Our target is mouse cystatin-13, a member of the cystatin family. The site is a patch of loops flanked by short stretches of helix and strand, where exposed aromatic rings sit among polar and charged groups.

Here is the target sequence: WGSPQIVRPFEDIPKSYVYVQHALWYAMKEYNKASNDLYNFRVVDILKSQEQITDSLEYYLEVNIARTMCKKIAGDNENCLFQQDPKMKKMVFCIFIVSSKPWKFELKMLKKQCKDI

And here is the nanobody we start from: QVQLQESGGGLVQPGGSLRLSCAASGFTSSILFEYWVRQAPEKGLEWVSTIILKTGYIYYKDSVKGRFTVSRDNAKNTLYLQMNSLKPEDAAQYYCAAFARRGNQPVGYRGQGTQVTVSS

Structure prediction before any mutation:
Amino acid sequence: WGSPQIVRPFEDIPKSYVYVQHALWYAMKEYNKASNDLYNFRVVDILKSQEQITDSLEYYLEVNIARTMCKKIAGDNENCLFQQDPKMKKMVFCIFIVSSKPWKFELKMLKKQCKDI
Amino acid sequence: QVQLQESGGGLVQPGGSLRLSCAASGFTSSILFEYWVRQAPEKGLEWVSTIILKTGYIYYKDSVKGRFTVSRDNAKNTLYLQMNSLKPEDAAQYYCAAFARRGNQPVGYRGQGTQVTVSS
Repeated sequence: WGSPQIVRPFEDIPKSYVYVQHALWYAMKEYNKASNDLYNFRVVDILKSQEQITDSLEYYLEVNIARTMCKKIAGDNENCLFQQDPKMKKMVFCIFIVSSKPWKFELKMLKKQCKDI
Repeated sequence: QVQLQESGGGLVQPGGSLRLSCAASGFTSSILFEYWVRQAPEKGLEWVSTIILKTGYIYYKDSVKGRFTVSRDNAKNTLYLQMNSLKPEDAAQYYCAAFARRGNQPVGYRGQGTQVTVSS
């Protein structure tokens, strides 16, 4: 591309920022779409939220997510209750990196790394 | 607040050139990126080019690559669009716009636009 790429370190950004919430919404949509689970997962805690500005706005997110009582559908209901039955409970830790190019209305998952906890 | 003022539009022949300017004032330190969009009559807004201020990355719509060049004078807070080899399909009202961060919310700003007319 015509300008040199400049890489800067990720910097903390408050989890309450709309940019963080929008990136996380996208990451969870993609997580649930790719999941083989019967139920949708939803964010329990945002443990870390950082921003890096490169050729896009990049968001690094560490989150705990958990299975809900709502069966999986695209564009899920954010008000779904979490599973209460010990046999149905599942919590997962995920690292997401999401790239945003708002001028193109584009969001892209750069990294998804999750583990059961 | 951010204010954006475009200038430099006009009438050119096909193959001609124009240079648009966009002067930014106000809380310009909050701007993350600036971009050009255009609108032809009875059409929606069409993205043309974007510059990310912190890193200097510049993107172009494919149909203008090689013909249009974005640059910025950071001391004057002025964005430029050099348009060469203009075609009739480039005729439009051109707007500069800024995407800024204000507190917890993204905020978009757009100027009043400047008209580019391409005719033989």

Every structure and every shift in binding here is computed, with nothing measured in the lab. Numbering runs sequentially along each chain, without an antibody scheme, and residues are the binder's unless I assign them to the target.

At the start, Phe33, Trp47, Thr50, Ile52 and Tyr59 surround target Trp103. CDR2 lies along target Ile53 to Asp55, while CDR3 covers target Ser16 to Tyr19. Each variant is made from, and compared with, the best design so far, which I call the parent.

For Ile58→Trp, the predicted binding outlook is neutral. This CDR2 isoleucine has no steady target contact to lose. The variant has no reliable pose, so we cannot say what the tryptophan does. We keep the parent.

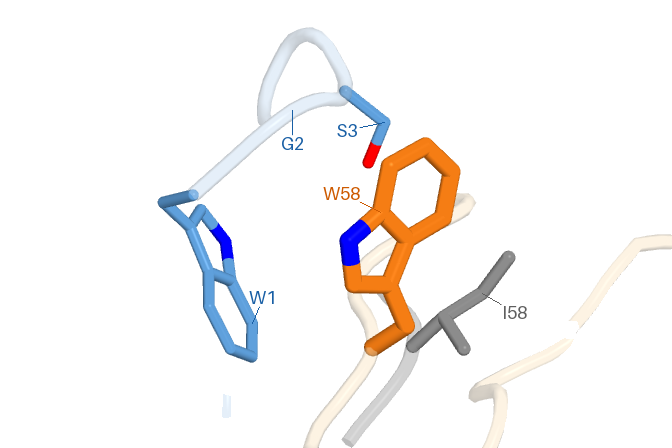
Ile58→Trp near target Trp1, Gly2 and Ser3, with the old side chain gray, the new one orange and the target blue. The close-ups each come from a single predicted structure, whose polar contacts are dashed; only those that persist from model to model count as bonds in the text.

With Tyr57→Ala + Phe99→Glu + Pro106→Ala, the design is predicted to rank above the parent as a binder. In CDR3, Phe99 only rests against target Tyr19, whereas Glu99 also hydrogen-bonds to it. Ala106 keeps that tyrosine but loses target Val18, and Ala57 in CDR2 gives up target Gln5 and Thr54, retaining Asp55. The new bond may outweigh these losses, though no change is tested alone. All three carry forward.

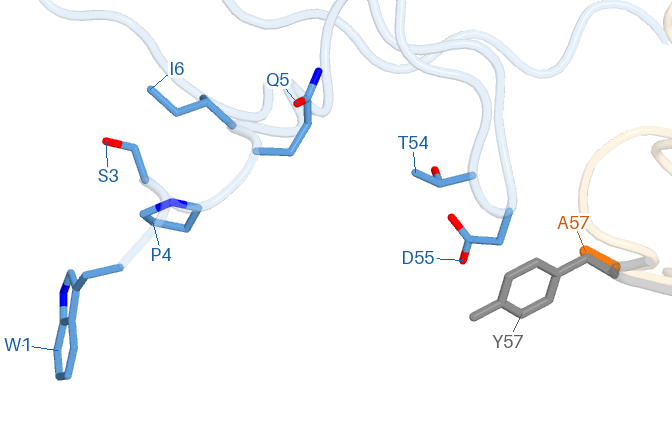
Tyr57→Ala with target residues including Gln5, Thr54 and Asp55.

Checked in silico, Leu53→Pro + Ile58→Thr + Gly108→Glu looks like a wash. None of these positions steadily touches the target before or after, and the contacts gained and lost nearby may cancel. The parent stays.

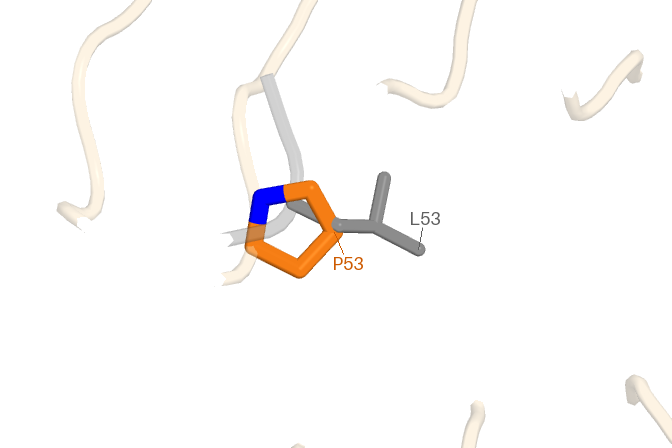
Leu53→Pro, with no target residue close enough to draw.

The Ile52→Tyr + Gly103→Tyr form is predicted to grip the target far less tightly. Ile52 fits against target Asp55 and Trp103, while Gly103 in CDR3 only grazes target Tyr17. Two large rings might crowd the interface or reshape a loop, but without a dependable pose that remains a guess.

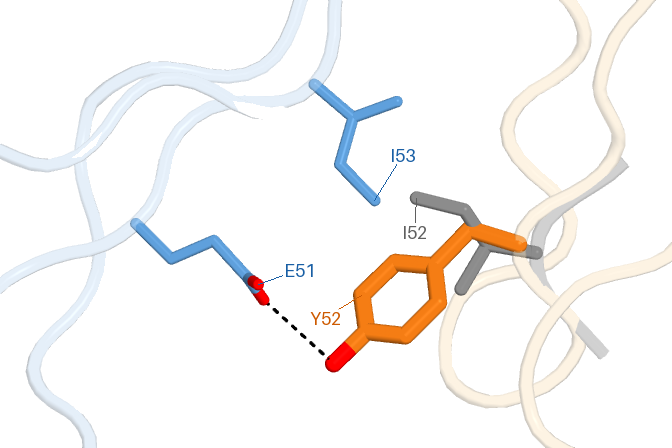
Ile52→Tyr near target Glu51 and Ile53, with the parent overlaid on the new pose.

For Thr50→Ile + Ile52→Phe, computed affinity is similar to the parent's. Both CDR2 positions still contact target Trp103, and Phe52 keeps target Asp55 while adding Ile53. So a ring can fit at 52, and its bulk alone probably does not explain the previous result. Neither change is kept.

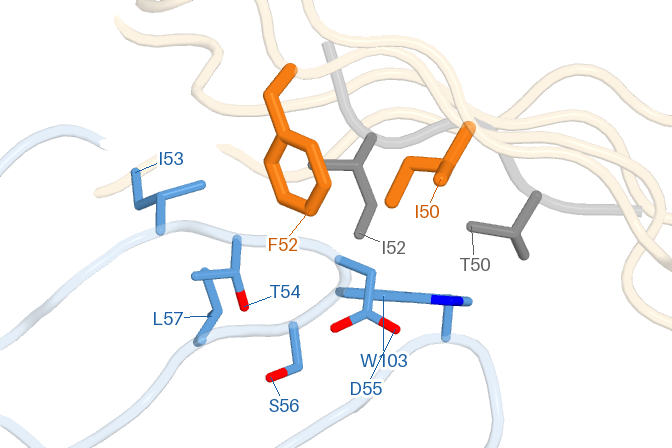
Thr50→Ile + Ile52→Phe with target Ile53 through Leu57 and Trp103.

What Glu99→Asp + Gly108→Ala produces is weaker predicted binding. Asp99 still hydrogen-bonds to target Tyr19 but no longer lies against it, and position 108 stays out of contact. Aspartate is one methylene shorter than glutamate, so reach may matter here.

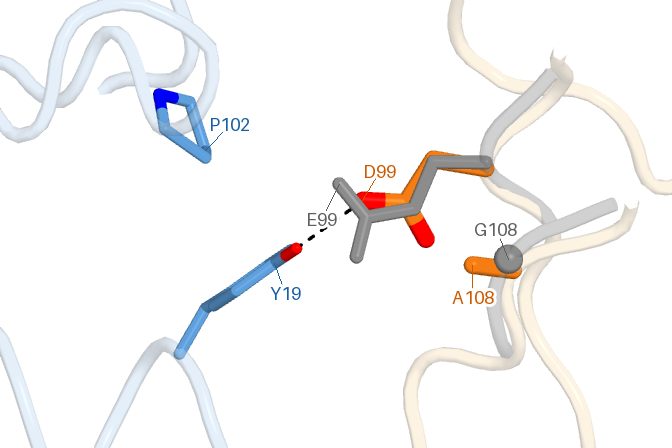
Glu99→Asp + Gly108→Ala with target Tyr19 and Pro102.

For Ala57→His + Glu99→Phe + Asn104→Asp, the modelled binding outlook is strongly negative. In the parent, Ala57 touches target Asp55, Glu99 bonds to target Tyr19, and Asn104 pairs backbone to backbone with target Val18. Phenylalanine cannot make glutamate's hydrogen bond, which may contribute, but the new pose is too uncertain to read.

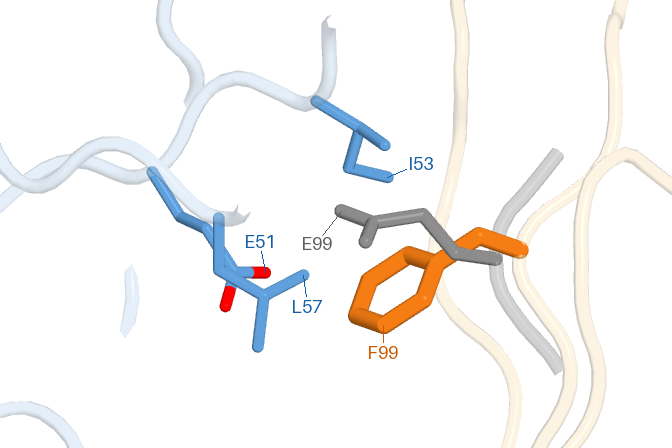
Glu99→Phe near target Glu51, Ile53 and Leu57, with the parent overlaid on the new pose.

With Glu34→Met + Gly108→Glu, the design is expected to rank far above the parent as a binder. Glu34 in CDR1 has no steady partner, but Met34 settles against target Trp1, and its flexible, nonpolar side chain suits an indole ring. Framework Asn74 joins it there, and Asn104 gains a hydrogen bond to target Ser16. Glu108 makes no steady contact, so methionine is the likelier cause, though it is not isolated. This becomes the parent.

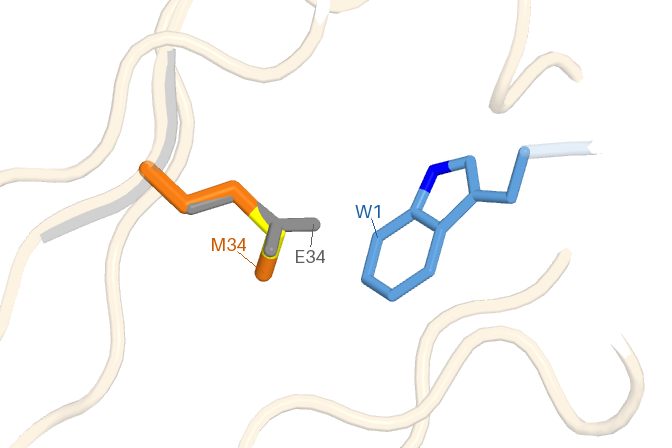
Glu34→Met beside target Trp1, with the previous binder overlaid on the new pose.

In silico, Thr28→Trp + Thr50→Met + Arg101→Leu looks like a major downgrade. Thr28 only brushes target Trp1, and Thr50 meets target Trp103. Arg101 in CDR3 lies against target Tyr17, hydrogen-bonds to it and forms a salt bridge with target Glu51. Leucine can supply neither polar interaction, but with three changes and no trustworthy pose, the cause stays open.

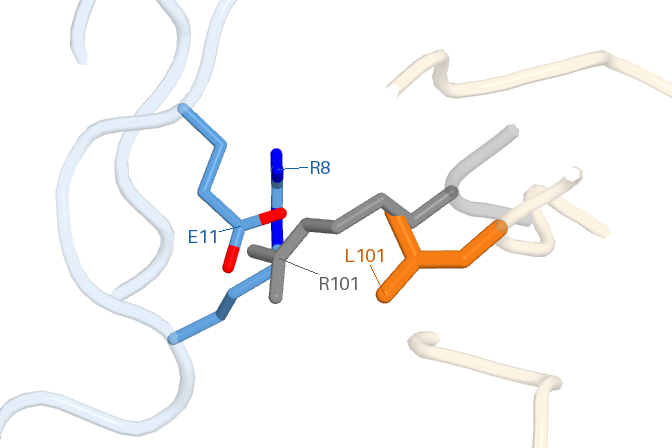
Arg101→Leu near target Arg8 and Glu11, with the parent overlaid on the new pose.

The Ile52→Thr + Lys54→His + Asn104→Ile form is modelled as holding the target much less tightly. Thr52 keeps target Asp55 but loses Ser56 and Trp103, while His54 still touches target Ile53. Ile104 retains the backbone pairing with target Val18 but drops the hydrogen bond to target Ser16. Nearby, Thr55 loses its bond to the backbone of target Thr54. Several losses probably add up.

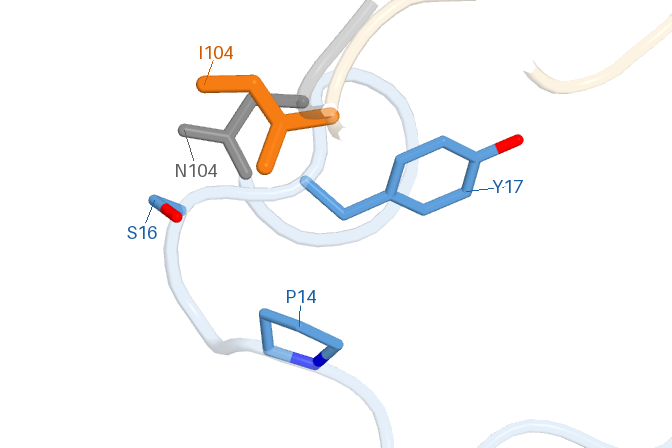
Asn104→Ile with target Pro14, Ser16 and Tyr17.

For Tyr59→Lys, predicted affinity is lower than the parent's. This CDR2 tyrosine hydrogen-bonds to the backbone of target Asp55 and leans on target Lys101 and Trp103. Lysine trades these for a salt bridge with that aspartate, and brings its positive charge close to target Lys101. The bridge apparently cannot repay the lost contacts and the repulsion.

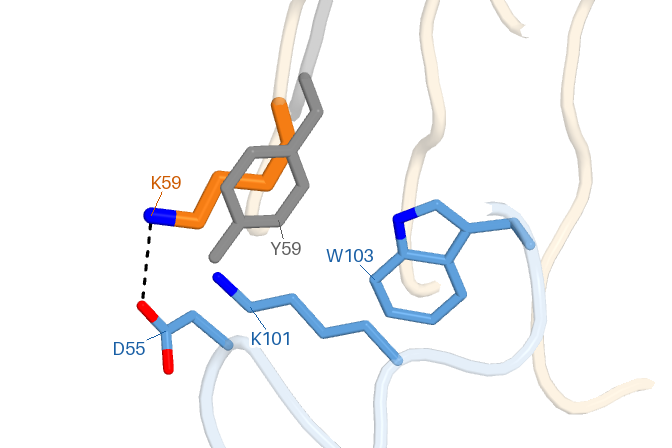
Tyr59→Lys with target Asp55, Lys101 and Trp103.

What Thr50→Met + Gln105→Arg produces is much weaker computed binding. Met50 still touches target Trp103, but framework Trp47 loses its contact with that ring. Position 105 only skims target Tyr17 and Val18 either way. Since a variant with Ile50 is tolerated and both with Met50 fare badly, the longer side chain may disturb the fit around the tryptophan.

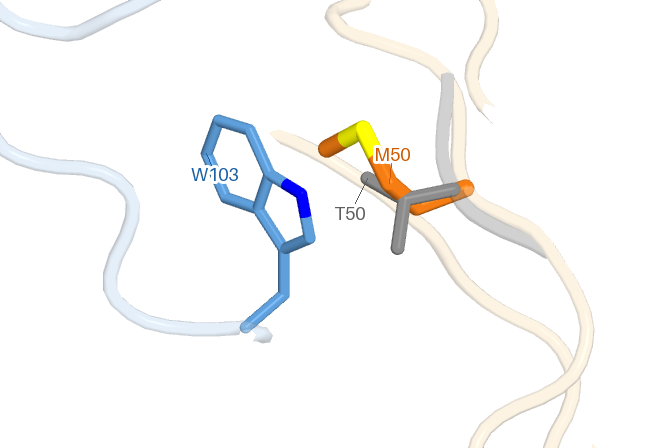
Thr50→Met beside target Trp103.

For Met34→Glu + Glu99→Phe + Glu108→Asp, the predicted binding outlook is sharply negative. This replaces both the methionine on target Trp1 and the glutamate bonded to target Tyr19, along with a residue that has no steady contact. The first two are plausible causes, but no reliable pose emerges to confirm it.

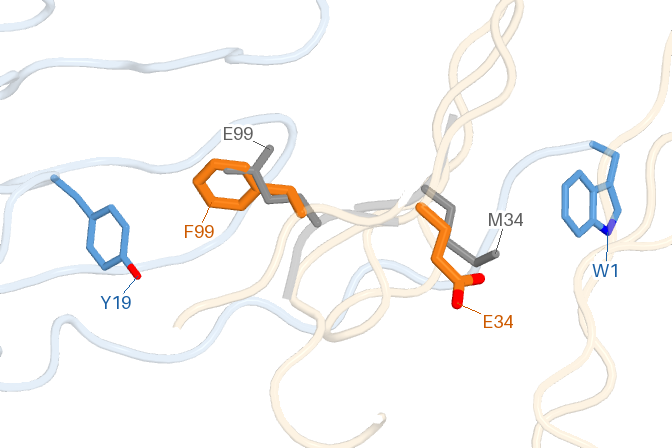
Met34→Glu + Glu99→Phe with target Trp1 and Tyr19.

With Arg101→Ile, the design is predicted to rank far below the parent as a binder. This time the arginine is changed alone. The new pose is uncertain, but a short, branched hydrocarbon cannot hydrogen-bond to target Tyr17 or pair with target Glu51. That reading also fits the leucine variant.

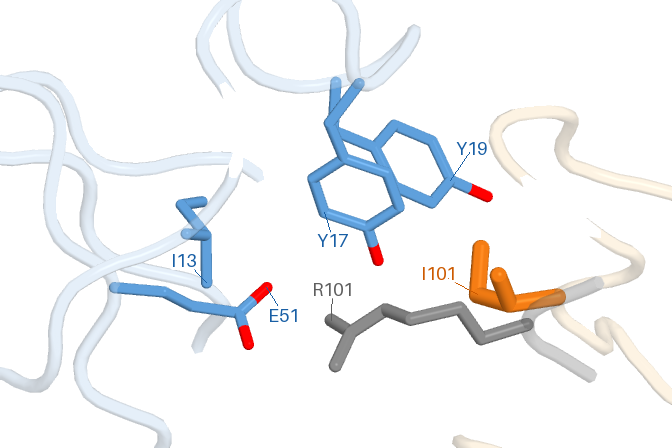
Arg101→Ile with target Ile13, Tyr17, Tyr19 and Glu51.

Checked computationally, Leu53→Pro + Glu99→Ser + Gln105→Ser looks like a downgrade. Ser99 bonds to target Tyr19 without packing against it, and position 105 remains peripheral. Leu53 touches target Trp1 in this parent, and proline loses that contact. It may therefore cost something now that it did not earlier, when the leucine had no partner.

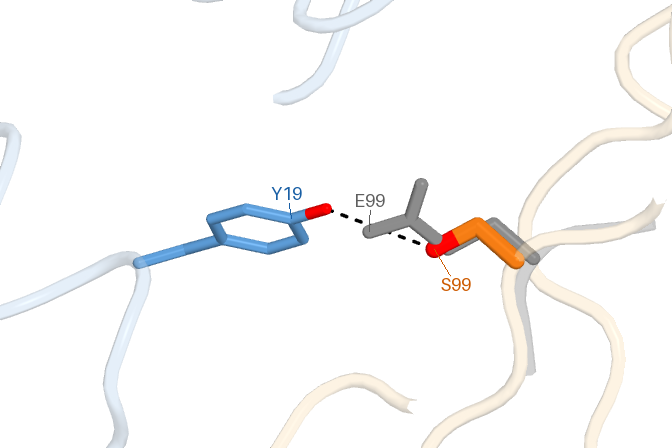
Glu99→Ser beside target Tyr19.

The Met34→Glu + Glu99→Asp form is expected to grip the target less tightly. Position 34 and Asn74 both let go of target Trp1, and Asn104 loses its bond to target Ser16. Here Asp99 keeps both packing and hydrogen bonding with target Tyr19, so suspicion falls more on the loss of methionine.

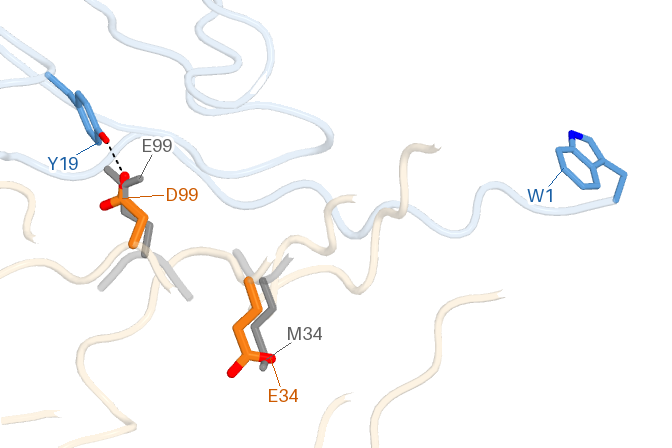
Met34→Glu + Glu99→Asp with target Trp1 and Tyr19.

For Glu99→Phe + Glu108→Asp, modelled affinity is far lower than the parent's. Met34 is still present, yet no dependable pose appears. Glu108 has no steady partner, so the lost bond to target Tyr19 is the simpler explanation. All three returns to Phe99 fare badly, though always alongside other changes.

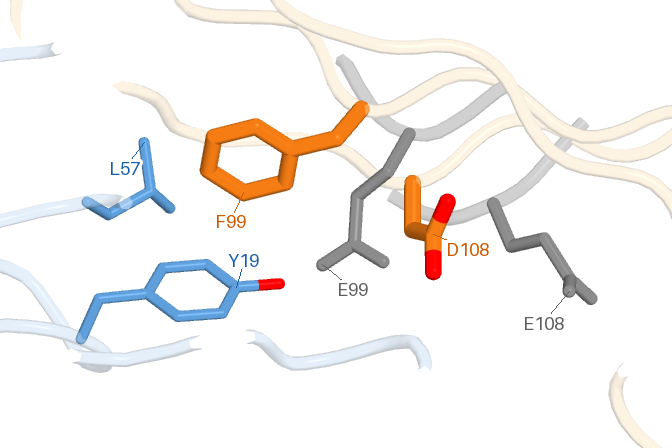
Glu99→Phe + Glu108→Asp with target Tyr19 and Leu57.

What Ser30→Gly produces is tighter predicted binding. Neither residue steadily touches the target, so the contacts do not explain it. Glycine might let CDR1 adopt a more comfortable backbone shape. We carry the change forward.

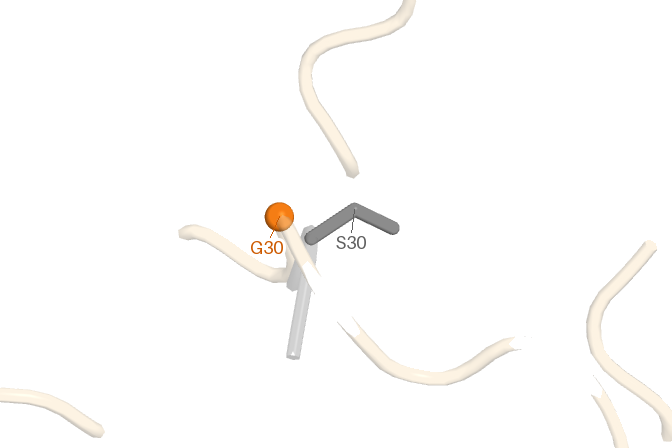
Ser30→Gly, with no target residue close enough to draw.

For Thr55→Leu + Asn104→Met + Ala106→Phe, the computed binding outlook is strongly negative. Thr55 hydrogen-bonds to the backbone of target Thr54, Asn104 bonds to target Ser16, and little Ala106 sits against target Tyr19. Larger, nonpolar replacements could remove bonds and add crowding, but the pose is too uncertain to tell.

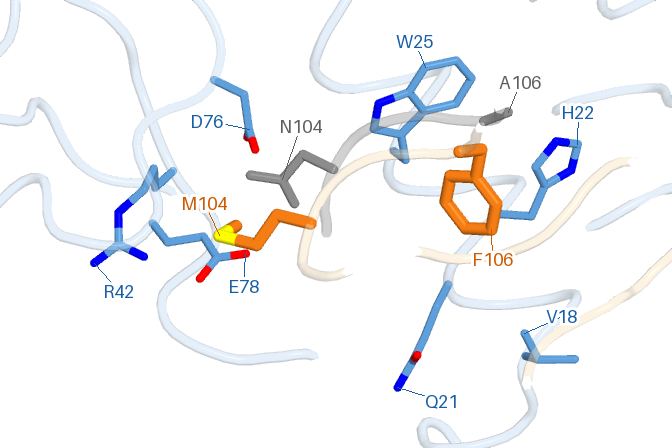
Asn104→Met + Ala106→Phe near target residues including Val18, Gln21, His22 and Trp25, with the parent overlaid on the new pose.

The best design overall carries Ser30→Gly + Glu34→Met + Tyr57→Ala + Phe99→Glu + Pro106→Ala + Gly108→Glu. It is predicted to bind far better than the start, with a confidently modelled interface.

Here is its sequence: QVQLQESGGGLVQPGGSLRLSCAASGFTSGILFMYWVRQAPEKGLEWVSTIILKTGAIYYKDSVKGRFTVSRDNAKNTLYLQMNSLKPEDAAQYYCAAEARRGNQAVEYRGQGTQVTVSS

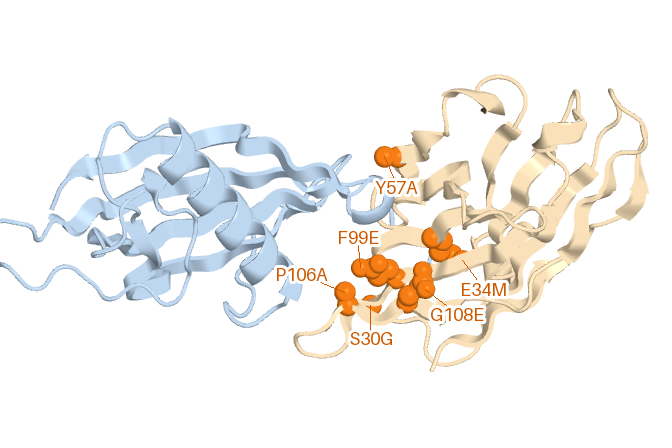
The final complex, with the target pale blue, the binder pale orange and side chains that differ from the start as orange spheres.

So what does this target want from a binder? The predictions favor nonpolar surfaces around its two contacted tryptophans. Target Trp103 is held by Phe33, Trp47, Thr50, Ile52 and Tyr59, with isoleucine at 50 and phenylalanine at 52 tolerated together. Target Trp1 is met by Met34 and Leu53, helped by framework Asn74 and Asn77.

Elsewhere, they favor side chains that both pack and hydrogen-bond: Glu99 at target Tyr19, Asn104 at target Ser16, and Thr55 and Tyr59 along the backbone of target Thr54 and Asp55. They favor arginine at 101, although in the final model it rests on target Ile13 and Tyr17 without its earlier polar bonds. Alanine suffices at 57 and 106, and glycine is preferred to serine at 30.

The clearest things to avoid are isoleucine at 101 and lysine at 59. With less certainty, because those changes come in combinations, the predictions also disfavor phenylalanine or a shorter side chain at 99, glutamate at 34, methionine at 50, threonine or tyrosine at 52, and nonpolar replacements at 104.